Q: The target is a DUF1127 domain-containing protein from Paracoccaceae.

Target sequence: MTVLTHTHSKDATLLSRLHKATDALFDRIARYQMYRRTYNELNALTNRELADLGMHRSGIRRVALETARNV

Starting nanobody, numbered sequentially like the target: QVQLQESGGGLVQAGGSLRLSCAASERLSSFYLVGWFRQGPGKEREFAAAIRISDGSTYYADSVKGRFTISRDNDKNTVYLQMNSLKPDDTAVYYCAAHQIVIDGFSSLARLYRYWGQGTQVTVSS

Predicted starting complex, target first:
Amino acid sequence: MTVLTHTHSKDATLLSRLHKATDALFDRIARYQMYRRTYNELNALTNRELADLGMHRSGIRRVALETARNV
Amino acid sequence: QVQLQESGGGLVQAGGSLRLSCAASERLSSFYLVGWFRQGPGKEREFAAAIRISDGSTYYADSVKGRFTISRDNDKNTVYLQMNSLKPDDTAVYYCAAHQIVIDGFSSLARLYRYWGQGTQVTVSS
């Protein structure tokens, strides 16, 4: 039996790898966008509003990074 | 597109009960807090209750504490607000809202909630 089904399997595997790579890229972009959005929203709050959330302005970056990790 | 859909509003006598539902178009685990705000006639929108999705911690405004209970069903992507001992002052449009910002505690600041439902009317008669 010399039927070469392996070629079709290689093509399917390559497409799967390509889809995974593009998904990983989109995941990184989504995390960056979440970070930027969160940072900008928190930075627009007054210091009093930040204190009501239990934070200082110096903590905005940390919260934005943590929020982005959960994307 | 995240969508939130409220249901369960209606007309009820003072002292009665209603249960509101908020169905999300995606898994609840994609949110950090889901909550309820309300706006009565001629009043500003005010915070009522919220639940942190990760651990089920609940938060209530003083005006509803002891009477309202927020809960969730992760399998149905739904958050509930059980409202007991209703008063005419509870008459309002109730909005489901959600946000994803990871903060310590809860946020009653409406402008941090990114997603909002259309609202469901609750009317409490004397």

A: All structures and binding outcomes here are computed predictions, not measurements.

Q: The first trial is A110E, in the binder's CDR3, where Ala110 makes no steady target contact. Would it be predicted to mature affinity?

A: No, predicted affinity stays about flat. Glu110 makes no steady contact either, and the parent sequence is unchanged.

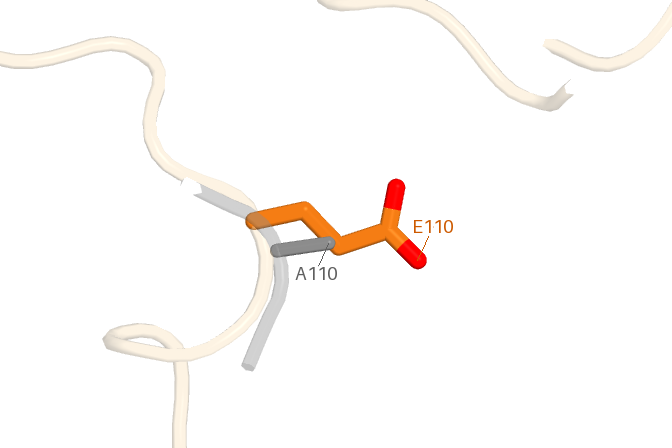
A110E, with the old side chain gray and the new one orange; target residues, blue in close-ups, are too distant to appear. The close-ups each come from a single predicted structure, whose polar contacts are dashed; a bond that most other predictions lack is treated as absent in the text.

Q: Next, A110E comes with G105R, at another CDR3 position without steady contact. Beneficial, detrimental or neutral?

A: Beneficial, by prediction, and both mutations join the parent sequence. Arg105 hydrogen-bonds to the backbone of target Ala51 and Asp52 and rests against Leu53. Since A110E alone did little, the gain probably comes from arginine's reach and hydrogen-bond donors.

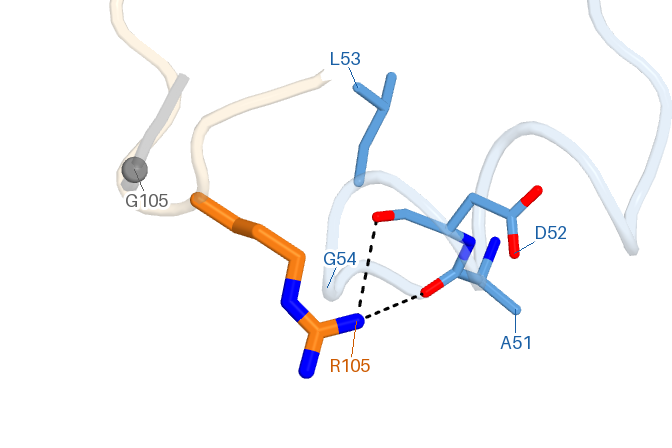
G105R beside target Ala51, Asp52, Leu53 and Gly54.

Q: In CDR3, Leu109 lies against target Leu45, and Leu112 against target Leu53. Would L109I with L112Y make a stronger or weaker candidate?

A: Far weaker, it seems: no reliable complex is predicted. These hydrophobic contacts may not tolerate altered branching or a bulky polar ring, though either mutation could be responsible.

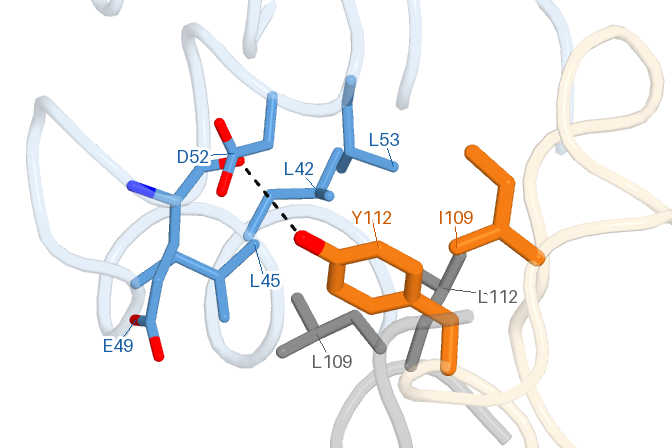
L109I and L112Y near target Leu42, Leu45 and Leu53.

Q: Ser107 in CDR3 grazes target Leu53. Is S107L predicted to strengthen or weaken binding?

A: To weaken it greatly, leaving no dependable binding arrangement. Serine's slight contact doesn't explain that; perhaps the loop needs a small or polar residue here.

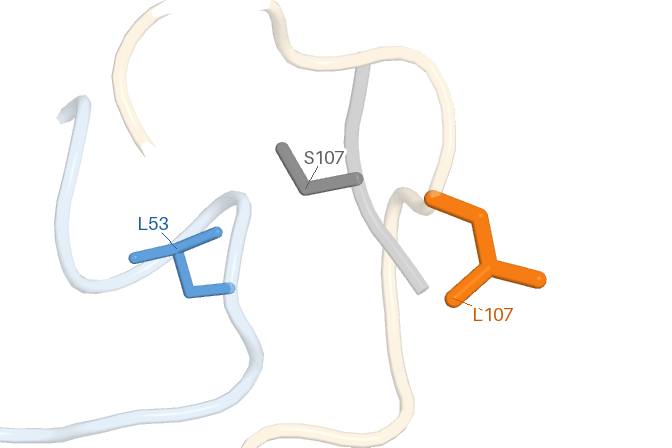
S107L near target Leu53.

Q: Now V102H, L109I, R111T and L112M, all in CDR3. Val102 contacts target Glu66 and Thr67, with a backbone hydrogen bond to the latter. Arg111 forms a salt bridge with target Glu49, hydrogen-bonds to Ala44's backbone and touches Leu45. The leucines sit as before. Does affinity mature?

A: No, predicted affinity erodes sharply, and the binder's placement becomes uncertain. Several contacts are disturbed at once, so no single mutation can be blamed.

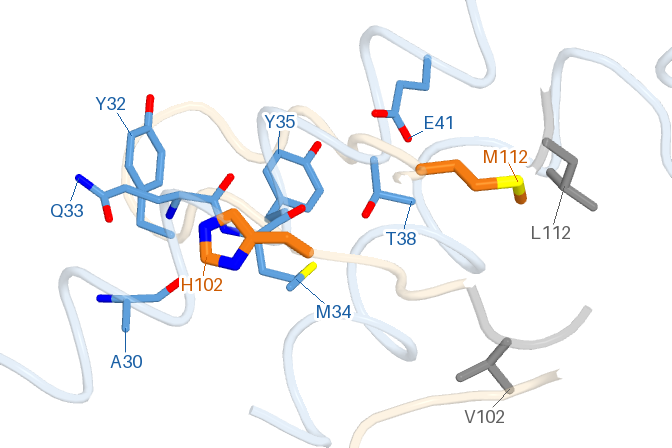
V102H and L112M, with the variant overlaid on the earlier pose, near target Met34, Tyr35, Thr38 and Glu41.

Q: Arg114 in CDR3 forms a salt bridge with target Glu41 and a hydrogen bond with Thr38, but lies against the like-charged Arg37. Which label fits R114D?

A: Strongly detrimental in the prediction, with no credible docking. In this parent sequence, arginine's bonds may matter more than the repulsion.

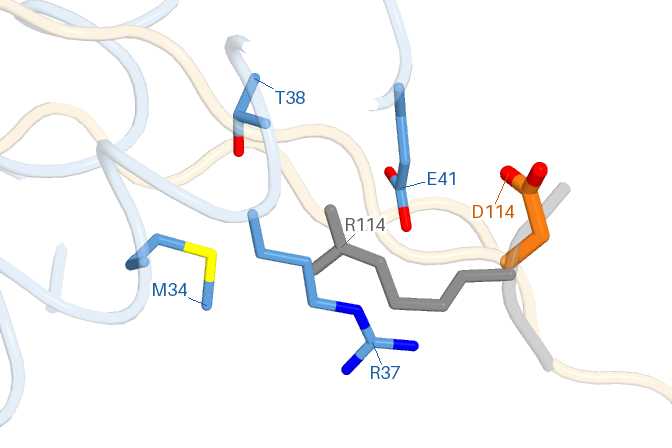
R114D overlaid on the earlier pose, near target Arg37, Thr38 and Glu41.

Q: And R114A, at the same arginine: a stronger or weaker candidate?

A: Far weaker, it seems, again without a reliable complex. Alanine cannot pair with either target charge, so relieving the repulsion is apparently not enough.

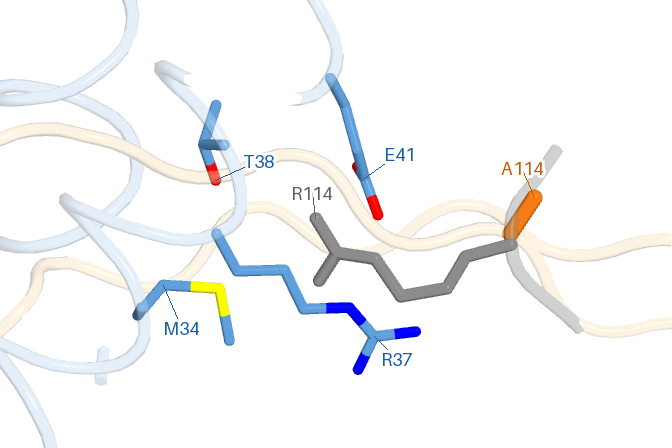
R114A overlaid on the earlier pose, near target Arg37, Thr38 and Glu41.

Q: Leu33 in the binder's CDR1 has no steady target contact. Should L33A strengthen or weaken binding?

A: It is predicted to strengthen it, and is carried forward. Ala33 has no steady contact either, so the interface doesn't explain the gain.

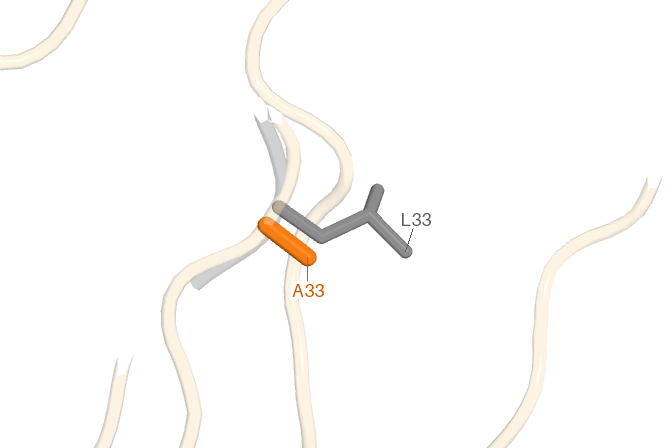
L33A, with no target residue close enough to show.

Q: Ile103 in CDR3 rests on target Leu53. Is I103V an affinity-maturing change?

A: Yes, predicted affinity improves, and the parent sequence takes it. Val103 keeps the same hydrophobic contact, leaving the reason unclear.

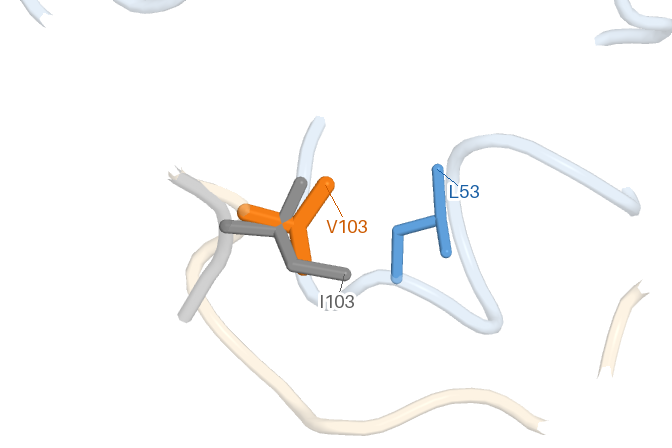
I103V beside target Leu53.

Q: Next are S29F in CDR1, plus V103I, D104E and R105E. Ser29 has no steady contact, and Val103 touches target Leu53. Asp104 forms a salt bridge with target Arg62. Both Asp104 and Arg105 bond to target Leu53's backbone and touch Gly54, and Arg105 also bonds to Ala51. Which label applies?

A: Detrimental, as modelled. Phe29 and Glu104 make no steady contact, Ile103 only brushes target Leu53 and Val63, and Glu105 merely lies against Leu53. The lost polar bonds probably contribute, though none is isolated.

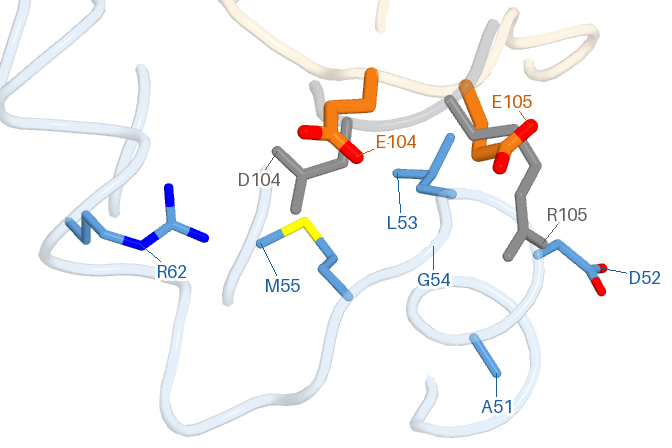
D104E and R105E near target Ala51, Leu53, Gly54 and Arg62.

Q: Tyr32 in CDR1 has no steady contact, and Arg114 still sits by target Arg37 and Glu41. Is Y32F with R114D a stronger or weaker candidate?

A: Far weaker, it seems. Phe32 stays off the target, while Asp114 pairs with target Arg37 but faces the like-charged Glu41, trading one repulsion for another. Binder Tyr115 gains a hydrogen bond to that arginine, but Val103 loses target Leu53, which may contribute.

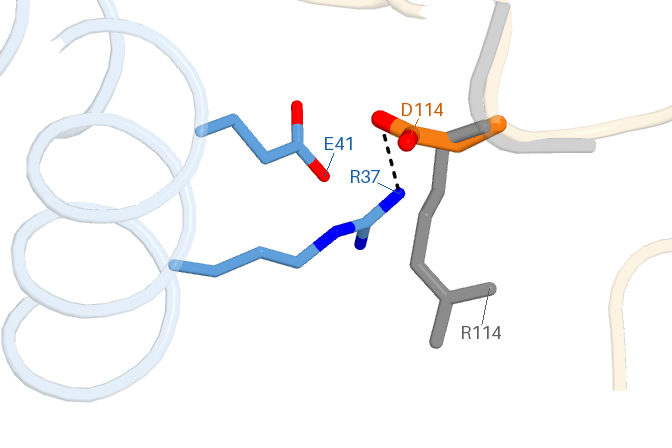
R114D with target Arg37 and Glu41.

Q: Arg111 still engages target Ala44, Leu45 and Glu49. Is R111I predicted to strengthen or weaken binding?

A: To weaken it greatly. Ile111 retains only the Leu45 contact, suggesting that hydrophobic packing cannot replace the salt bridge and hydrogen bond.

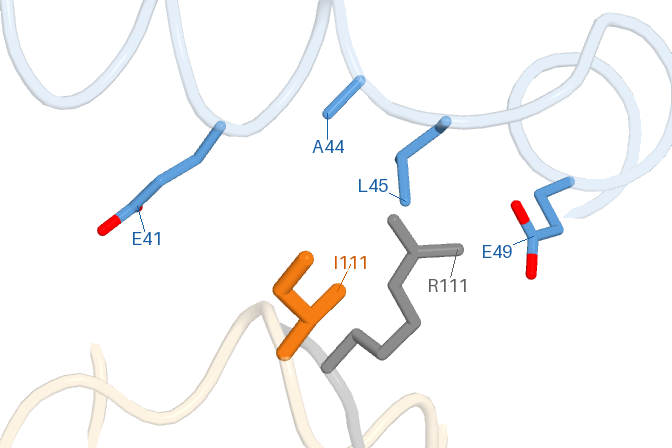
R111I near target Ala44, Leu45 and Glu49.

Q: Val102 lies on target Glu66 and Thr67, and CDR3's Phe106 grazes target Asp52. Would V102T with F106A mature affinity?

A: No, predicted affinity falls steeply. Thr102 adds a hydrogen bond to target Thr67 but leaves Glu66, and Ala106 skims Leu53. The binder shifts, losing contacts from Ile101 to target Leu42, Val103 to Leu53 and Arg105 to Ala51. Either mutation might reshape the loop.

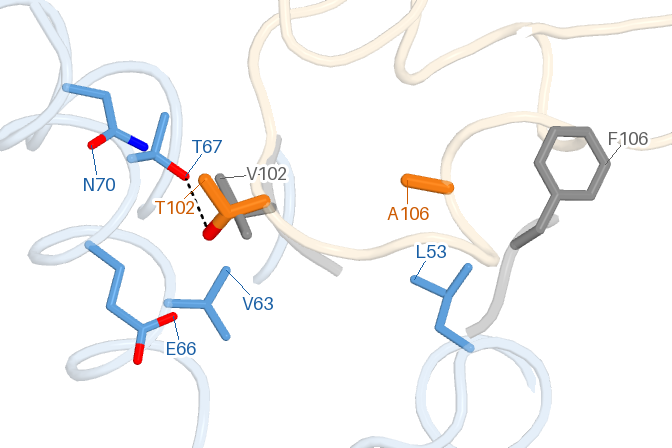
V102T and F106A near target Leu53, Glu66 and Thr67.

Q: What label suits R111S with Y115F? Arg111 sits as before, and CDR3's Tyr115 lightly touches target Met34 and Arg37.

A: Strongly detrimental, by prediction. Ser111 only brushes target Leu45, Phe115 has no steady contact, and Arg105 loses its bond to target Ala51. Losing the Glu49 salt bridge is a likely cause, as with R111I, though Y115F may contribute.

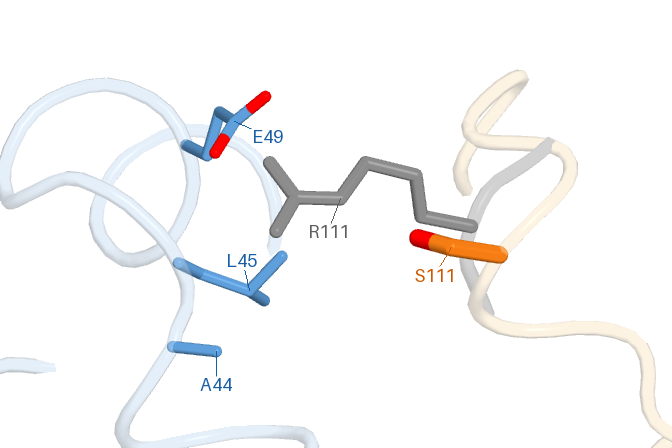
R111S near target Ala44, Leu45 and Glu49.

Q: How about R114D alone in the current parent sequence, where Arg114 neighbors target Arg37 and Glu41: stronger or weaker?

A: Weaker, it seems, though less severely than with Y32F. Asp114 again pairs with Arg37 and sits near Glu41, an exchange that apparently doesn't pay by itself.

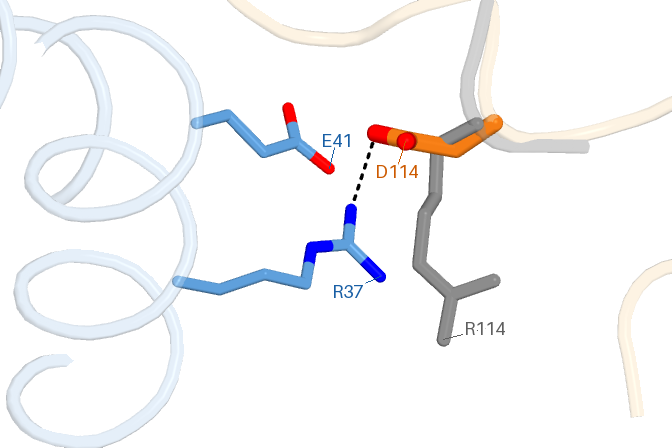
R114D beside target Arg37 and Glu41.

Q: Now Y32F, V103L, S108T and R114D. Tyr32 and CDR3's Ser108 lack steady contacts, Val103 touches target Leu53, and Arg114 is as before. Does binding strengthen or weaken?

A: It is predicted to strengthen, and all four join the parent sequence. Phe32 and Thr108 make no steady contact, Leu103 keeps target Leu53, and Asp114 packs and pairs with Arg37, still near Glu41. Binder Gln100 gains target Met34 and Arg37, and Leu112 trades Leu53 for Glu41. Ile101 loses target Leu42, and Arg105 its backbone bond to Leu53. Since Y32F with R114D fared poorly, V103L, S108T or both make the difference, perhaps by reseating the loop.

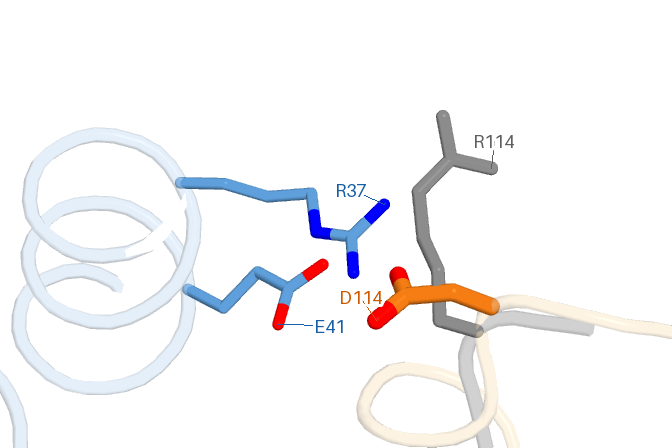
R114D near target Arg37 and Glu41.

Q: In CDR3, Ile101 touches target Thr38, Val102 touches Glu66 and Thr67, Leu103 touches Leu53, and Leu112 touches Glu41, Leu42 and Leu45. Would I101W, V102I, L103K and L112F mature affinity?

A: No, predicted affinity erodes greatly. Trp101 spreads over target Arg37, Thr38 and Glu41, Ile102 moves to Leu42, Lys103 only grazes Asn70, and Phe112 keeps Leu42 and Leu45. Despite some new polar bonds, Gln100 loses its contacts and Arg105 its bond to target Ala51. The added bulk and charge plausibly displace the loop.

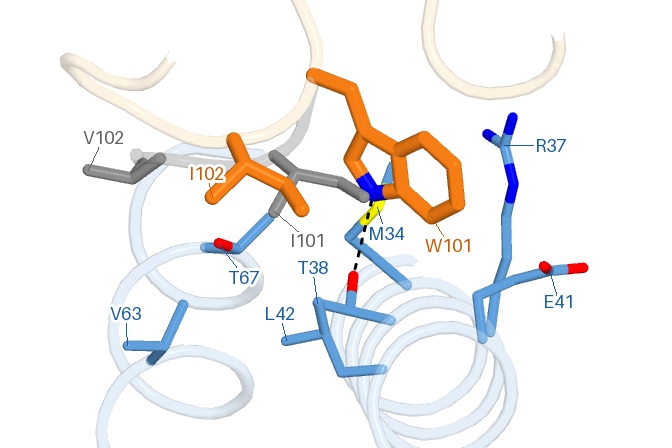
I101W and V102I near target Arg37, Thr38, Leu42 and Thr67.

Q: Which design is best overall?

A: The one carrying Y32F, L33A, I103L, G105R, S108T, A110E and R114D. It is predicted to bind far better than the start, with a confidently modelled interface.

Final sequence: QVQLQESGGGLVQAGGSLRLSCAASERLSSFFAVGWFRQGPGKEREFAAAIRISDGSTYYADSVKGRFTISRDNDKNTVYLQMNSLKPDDTAVYYCAAHQIVLDRFSTLERLYDYWGQGTQVTVSS

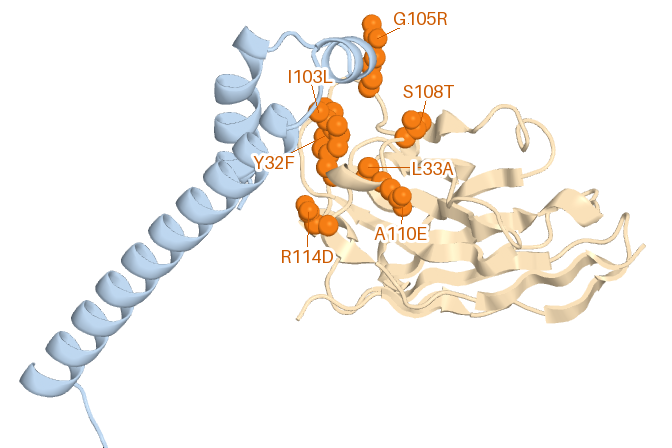
The final complex, with the target pale blue, the binder pale orange and side chains that differ from the start as orange spheres.

Q: What does this target want from a binder?

A: The predictions favor an interface carried by CDR3. Medium-sized aliphatic side chains suit binder positions 101, 102, 103, 109 and 112, covering target Thr38, Thr67, Leu53, Leu45 and Leu42. Arginine is favored at 105, bonding to the target backbone at Ala51 and Asp52, and at 111, pairing with Glu49. Binder Gln100, Asp114 and Tyr115 surround target Arg37, but that aspartate is favored only alongside its companion mutations.

The predictions discourage removing Arg111, placing leucine at 107 or changing Arg114 alone. Combinations that put aromatic or charged residues into the aliphatic positions also fare poorly.